# Minibinder substitutions against 7,8-dihydroneopterin aldolase

The target is 7,8-dihydroneopterin aldolase from Actinomycetota.

Target sequence: MRAPPKQALLAGHRTMPDRIELRGLRVLAYCGALPEEQVRRQPFSIDADIEADLSPAGSTDDLARTVDYGALCGQIAAVANDQRFALMERFATVVAEELLRDERIDGVTISVTKCRPPVPEDLGSSGVRIQRRRT

Starting binder sequence: MSEEEWEELVGEYLEELVERAREGDKQAFKQAYLEVKFVFKYAGIDPKELPPEIALNKLLYDEEFKKAFTKVLSKALSQ

Modelled complex:
């Protein structure tokens, strides 16, 4: 029996996995290719989507069964505070790698935004967004 | 993050910027001027009422102005 037409159209389509959403985590960091950016901190904003199975926490209301977003914020802030980066891509990659050390996390999407880019033009911000998954 | 915590971080950013500009760092001086223009745009400040050059001098040398500027900048960056 042939697959129904709807199934053929949806083949390969994935539903959005459960995730924890962090928005607007603000830090100062040394990040940028200009020499002044390596010696003077500047403001960044970080967004993170953290893919994890939320059903254990949702089914039980048990704090031990959730990924602690406060700890996630602390890990991201530590990356920003402990290293210097030439590229926002590298900054975001290191954040992703640190978060993925937790086996409960299946994937992350990290956005790093430079809030006051050092350009003469009227640019609102500059940023990168990357995705990394556990293999 | 509370508005107070963000304002403190923005204050740290501006403090280092101002210190380096006072010491003759031309790139810090340029960036401080960019911050003045950004804040003027956000706050709707008329350059005829407060010339940007005067505001920059106040940012570098007037502590009360720097504190007020920090608050406005932190709000602008919360958008």
């Amino acid at each position: 029996m042939r697959a129904p037409p709807k199934q053929a159209l949806l083949a390969g389509h994935r539903t959005m996995p459960d995730r924890i959403e962090l928005r607007g985590l603000r830090v100062l960091a040394y990040c940028g290719a200009l020499p002044e950016e390596q010696v003077r901190r500047q403001p960044f904003s970080i967004d993170a989507d953290i893919e994890a199975d939320l059903s254990p926490a949702g089914s039980t209301d048990d704090l031990a069964r959730t990924v602690d977003y406060g700890a996630l914020c602390g890990q991201i802030a530590a990356v920003a505070n402990d290293q210097r980066f030439a590229l926002m891509e590298r900054f975001a990659t290191v954040v992703a790698e640190e978060l993925l050390r937790d086996e409960r996390i299946d994937g992350v999407t990290i956005s790093v935004t430079k809030c006051r880019p050092p350009v003469p033009e009227d640019l609102g911000s500059s940023g990168v967004r990357i995705q990394r998954r556990r293999t | 993050m509370s508005e107070e915590e963000w304002e403190e971080l923005v204050g740290e950013y501006l403090e280092e910027l101002v210190e380096r500009a006072r010491e003759g760092d031309k790139q810090a001086f340029k960036q401080a001027y960019l911050e003045v223009k950004f804040v003027f745009k956000y706050a709707g400040i008329d350059p005829k009422e407060l010339p940007p050059e005067i505001a920059l001098n106040k940012l570098l040398y007037d502590e009360e102005f720097k504190k007020a500027f920090t608050k406005v900048l932190s709000k602008a960056l919360s958008q």

All structures and binding changes described here are computational predictions, not experimental observations.

## 1. Y13F+R20M+E35G

In the starting binder, the first reference, Y13 packs against target L28, Q42 and P43. Binder R20 hydrogen-bonds to the target's V39 backbone near the like-charged R40, and binder E35 forms a salt bridge with target R116. The calculation strongly disfavors this design and finds no reliable pose. Losing the polar contacts could be responsible, as could placing a flexible glycine in helix 2.

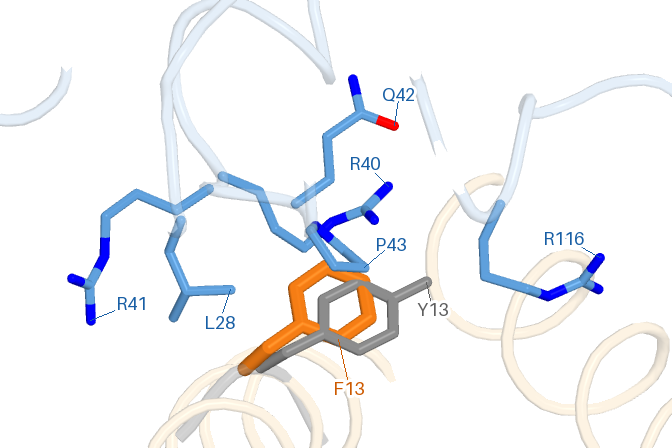
Y13F laid onto the reference pose near target L28, Q42 and P43, with the old side chain gray, the new one orange and target residues blue. In every panel, a dashed line is a polar contact in that particular model; the text follows the consensus of the predictions, so the two can differ.

## 2. F38E

F38, on binder helix 2, lies against target R116. The design is a much poorer predicted binder, with an uncertain placement. Although glutamate could pair with arginine, this position probably needs a nonpolar surface against the long R116 side chain.

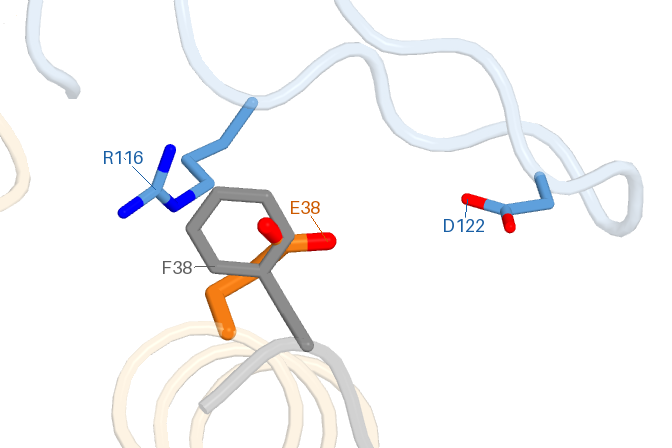
F38E with target R116 and D122.

## 3. Q31Y

Binder Q31, also on helix 2, rests on P118 in a target loop. The design ranks lower and has no dependable pose. Tyrosine often stacks well on proline, but its rigid ring may fit this space less well than glutamine.

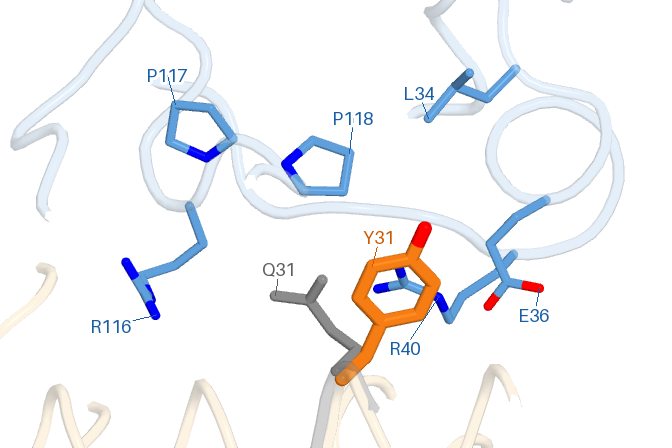
Q31Y with target E36, R40 and P118.

## 4. L9E+Q27D+L34D

Binder L9 packs on target L28, and binder Q27 on target E36. Binder L34 only grazes target R116, V119 and P120. The design underperforms badly in silico, and the model cannot place it with confidence. Plausibly, the new carboxylates are costly beside nonpolar side chains and the acidic E36, though their effects cannot be separated.

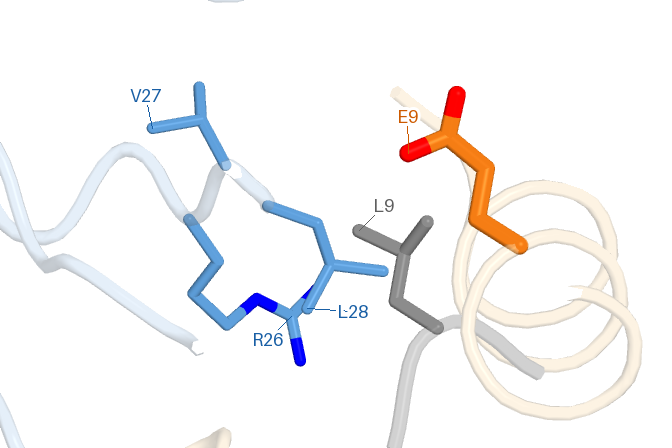
L9E with target R26, V27 and L28.

## 5. F38M

The binder's F38, which leans on target R116, becomes methionine. The design ranks about level with the reference, which keeps F38. M38 still packs on R116, suggesting that a sizeable nonpolar side chain suffices without being aromatic.

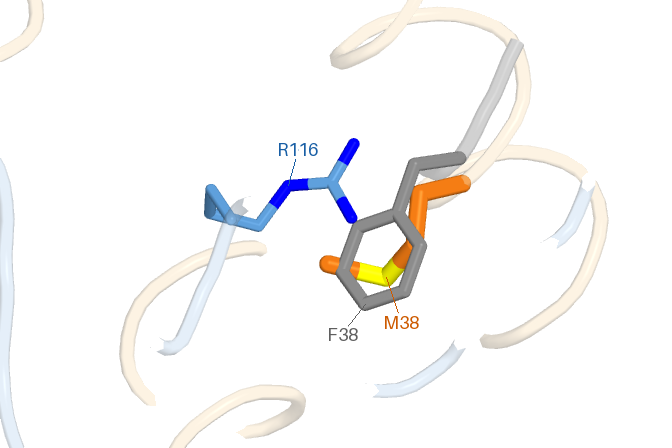
F38M beside target R116.

## 6. E12R+E16I+F38M

On binder helix 1, E12 forms a salt bridge with target R41 and E16 packs on target R40, while F38 on helix 2 meets target R116. The modelled interface deteriorates sharply, leaving no trustworthy pose. F38M alone is neutral, so suspicion falls on the other substitutions, which remove acids and add a positive charge beside the target's arginines.

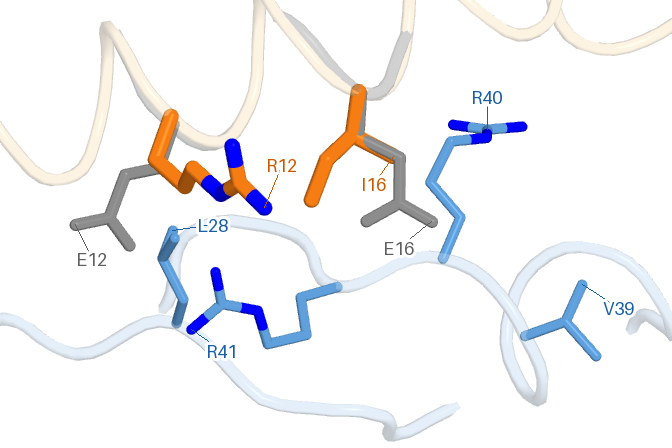
E12R and E16I laid onto the reference pose near target L28, R40 and R41.

## 7. M1A+E12I+L34M

The binder's N-terminal M1 touches target R26, its E12 pairs with target R41, and its L34 brushes target R116, V119 and P120. The design outperforms the reference in silico and replaces it, carrying all three substitutions forward.

A1 has no lasting target contact, I12 packs on target L28, and M34 packs on target V119. Binder E16 now forms a salt bridge with target R41 and a hydrogen bond to its backbone. Binder R20 gains packing on target V39 and no longer sits close to the like-charged R40. Added nonpolar contact, with E16 taking over the salt bridge, may explain the gain, but no single substitution can be credited.

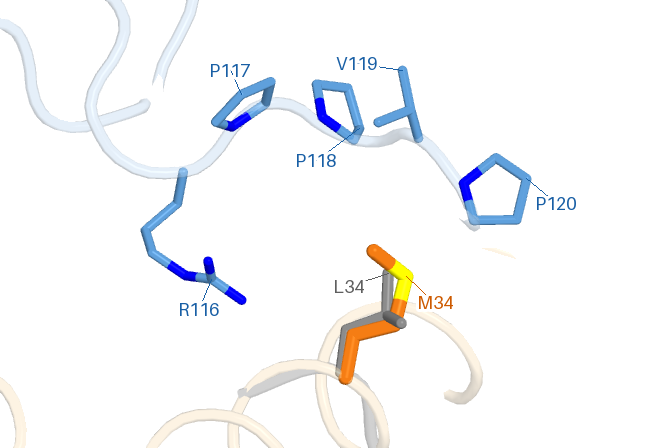
L34M with target R116, P118, V119 and P120.

## 8. L9K+L17A+K41Q

Binder L9 and L17 lie against target L28 and R40, respectively, and binder K41 forms a salt bridge with target D122. This design ranks far lower, with no well-defined pose. It gives up hydrophobic side chains and a charge pair together, and any of these losses could matter.

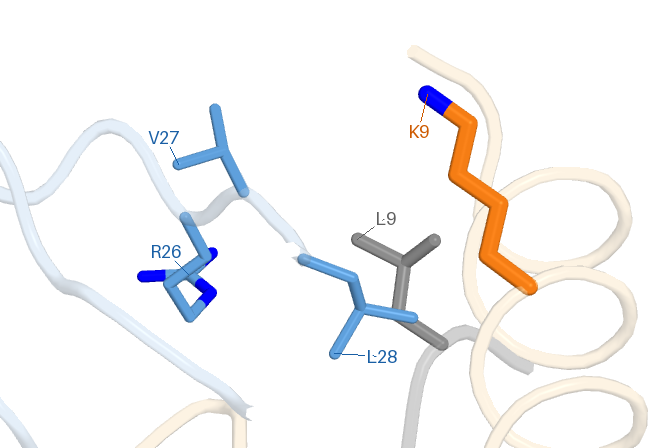
L9K with target R26, V27 and L28.

## 9. Q31N

Binder Q31, which contacts target P118, is shortened by a methylene. The result is a poorer predicted binder. N31 hydrogen-bonds to target E36 instead, and binder M34 picks up P118. These contacts apparently do not compensate, and with tyrosine also ranking lower, glutamine's reach and flexibility may be what suit this spot.

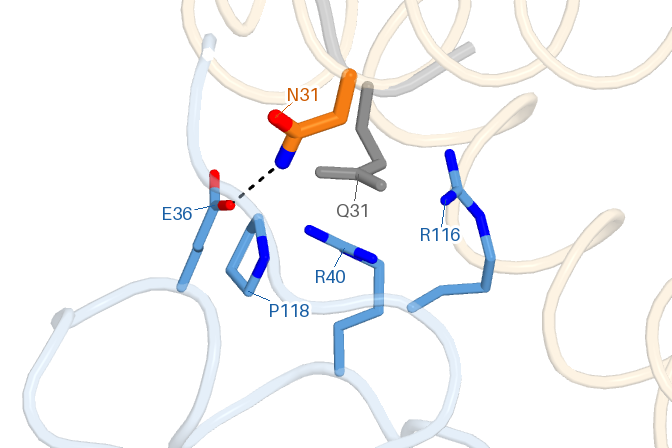
Q31N with target E36 and P118.

## 10. Y13R

In the current reference, binder Y13 on helix 1 packs against target Q42 and P43. The design is heavily disfavored by the calculation, which settles on no convincing pose. Arginine probably replaces the flat ring poorly, and it brings positive charge to an arginine-rich surface.

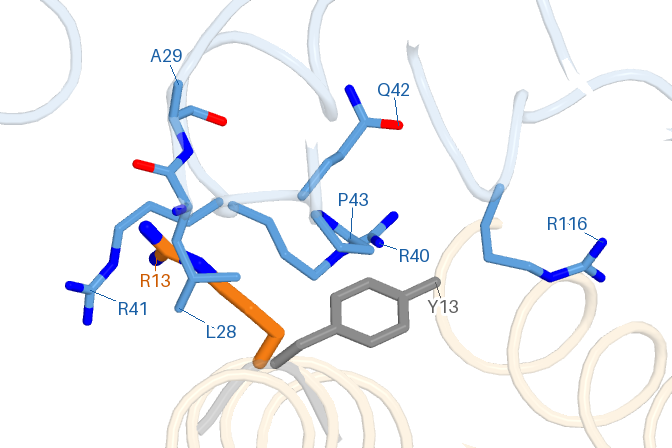
Y13R laid onto the reference pose near target R41, Q42 and P43.

## 11. E16R+Q27L+E35D

Binder E16 engages both the side chain and backbone of target R41. Binder Q27 touches target E36, and binder E35 packs and pairs with target R116. The design ranks much lower, and its binding mode is unresolved. Charge reversal next to R41 is a likely contributor, although the shorter D35 or nonpolar L27 could also hurt.

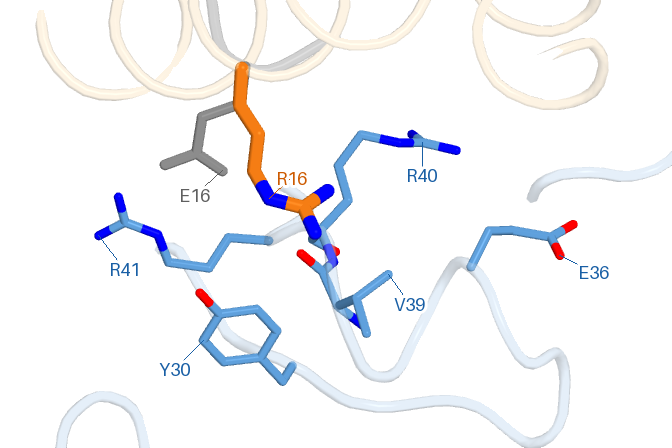
E16R laid onto the reference pose near target V39, R40 and R41.

## 12. L17E

L17, on binder helix 1, packs against target R40. The design underperforms in silico, even though E17 forms a salt bridge with R40.

Binder I12 loses target L28, and binder E16 and R20 lose their hydrogen bonds to the target backbone. Meanwhile, binder W6 gains target V27 and binder Y13 regains target L28. The helix seems to resettle, giving up more than the new charge pair returns.

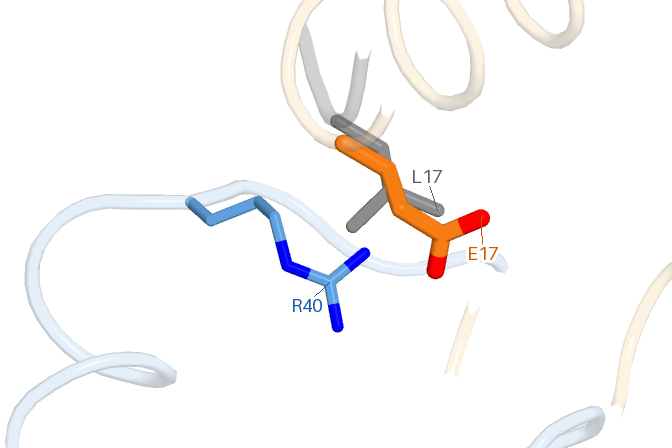
L17E beside target R40.

## 13. Y13N

Asparagine replaces binder Y13, the ring lying on target Q42 and P43. The design is a far poorer predicted binder and cannot be positioned reliably. Since both a small neutral side chain and a long charged one fare badly here, the broad aromatic surface is probably what counts.

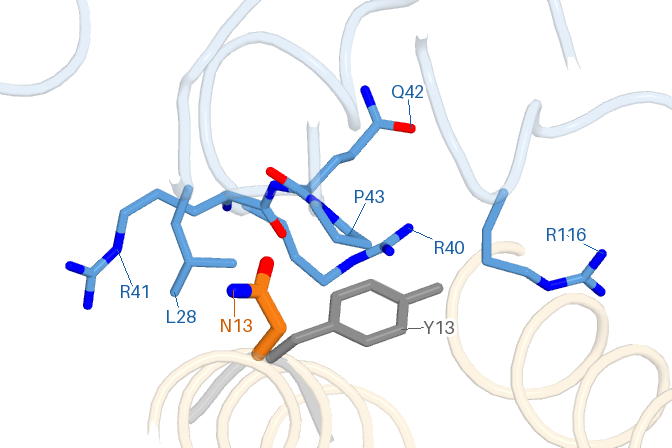
Y13N laid onto the reference pose near target L28, Q42 and P43.

## 14. E16D+A28R+L77V

Binder E16 holds target R41, binder A28 sits at the fringe of target R40, and L77 on binder helix 4 packs on target R116. The modelled interface deteriorates greatly, and no clear pose emerges. D16 and V77 may be too short for their partners, and the binder's new R28 may repel R40; the individual effects are unknown.

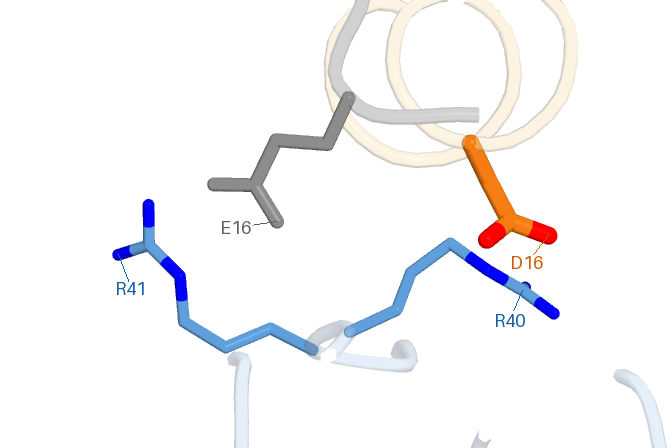
E16D laid onto the reference pose near target R40 and R41.

## 15. W6Y

W6, near the start of binder helix 1, covers target strand residues R26 and P43. The design ranks well below the reference, with its placement in doubt. Tyrosine remains aromatic, but its smaller ring may not span these residues as the indole does.

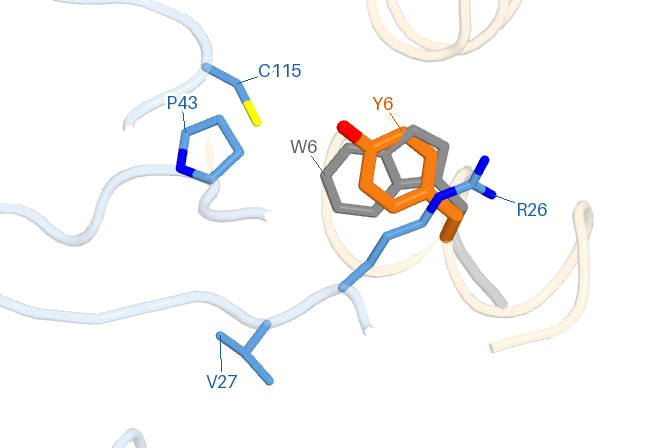
W6Y laid onto the reference pose near target R26, V27 and P43.

## 16. R20W

Binder R20, toward the end of helix 1, packs on target V39 and hydrogen-bonds to its backbone. The calculation favors this design, which becomes the reference.

W20 packs on both V39 and R40 of the target, while the backbone hydrogen bond and binder L17's contact with R40 disappear. The indole likely suits the valine and the arginine's aliphatic stem, and the substitution also removes a positive charge from a basic region.

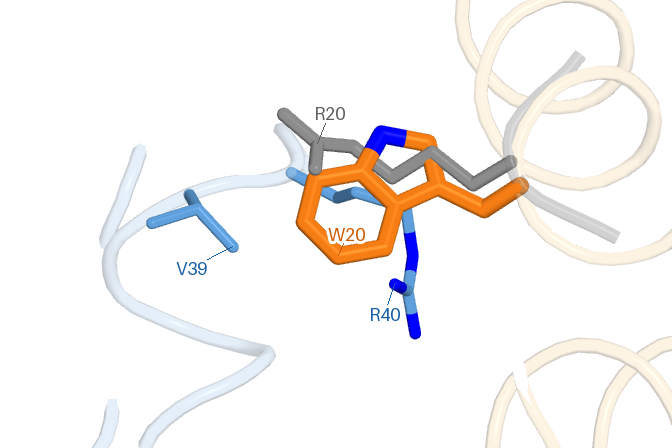
R20W with target V39 and R40.

## 17. I12Y

Binder I12 sits against target L28. The design underperforms by a wide margin in silico and yields no credible pose. Tyrosine may be too bulky for a position that accommodates isoleucine and, in the starting binder, glutamate.

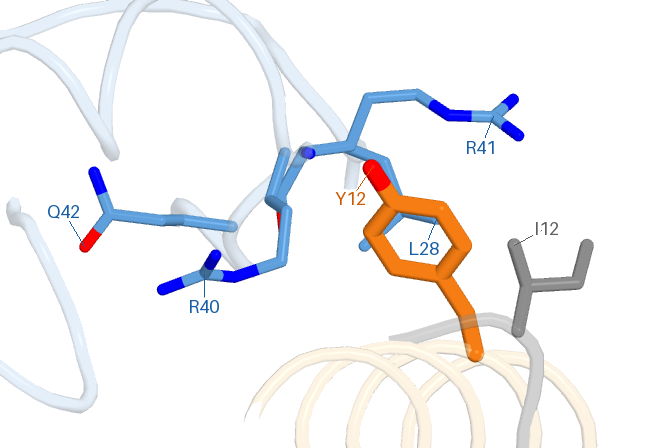
I12Y laid onto the reference pose near target L28, R41 and Q42.

## 18. V10L

V10, on binder helix 1, has no persistent contact with the target. The modelled interface improves, and the substitution is kept.

L10 reaches target P43. Binder L9 adds packing on target R26, binder M34 adds target P118, and binder D25 forms a salt bridge with target R40, while binder S78 loses its hydrogen bond to target R26. Leucine probably fills space that valine cannot reach, and it is also the better helix former.

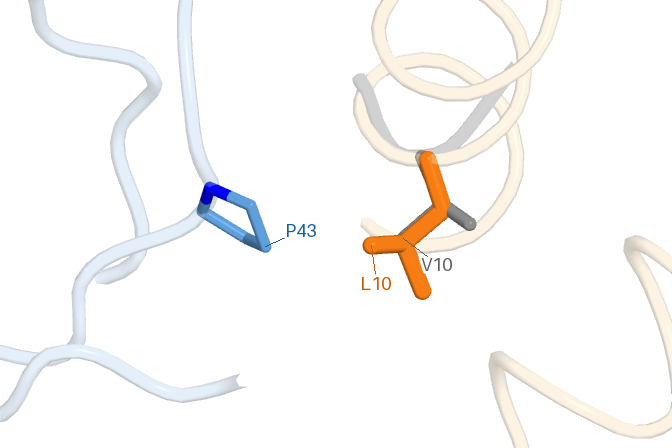
V10L beside target P43.

## The final design and what the target favors

Design 18 is the best overall, carrying M1A+V10L+E12I+R20W+L34M. It is a much better predicted binder than the starting sequence, and its interface is modelled with confidence.

Final binder sequence: ASEEEWEELLGIYLEELVEWAREGDKQAFKQAYMEVKFVFKYAGIDPKELPPEIALNKLLYDEEFKKAFTKVLSKALSQ

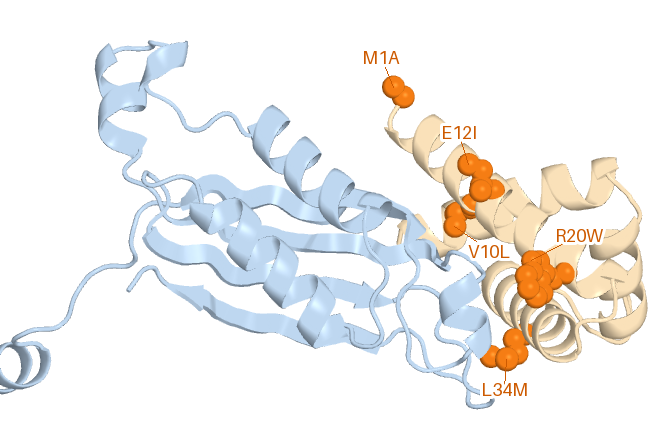
The whole final complex, with the target pale blue, the binder pale orange and side chains that differ from the start shown as orange spheres.

The predictions favor a largely hydrophobic face on binder helix 1 against target R26, V27, L28, Q42 and P43. That means large aromatics at W6 and Y13 and aliphatic side chains at L9, L10 and I12. Further along, binder W20 covers target V39 and R40.

At the target loop from C115 to D122, the preferred binder has a glutamine at 31 against P118, a methionine at 34 against P118 and V119, and phenylalanine or methionine at 38 against R116. Binder L77 adds packing on target C115 and R116.

Charge pairs complete the modelled interface: binder E16, D25 and E35 meet target R41, R40 and R116, and binder K41 meets target D122. None of these binder residues is changed on its own, so their individual worth is uncertain, as is that of L9, M34 and L77.

The calculations argue against smaller rings at binder position 6, tyrosine at 12, arginine or asparagine at 13, and tyrosine or asparagine at 31. They also disfavor glutamate at 17 or 38: on this target, a neighboring arginine can be a surface to pack against and does not always call for an acid.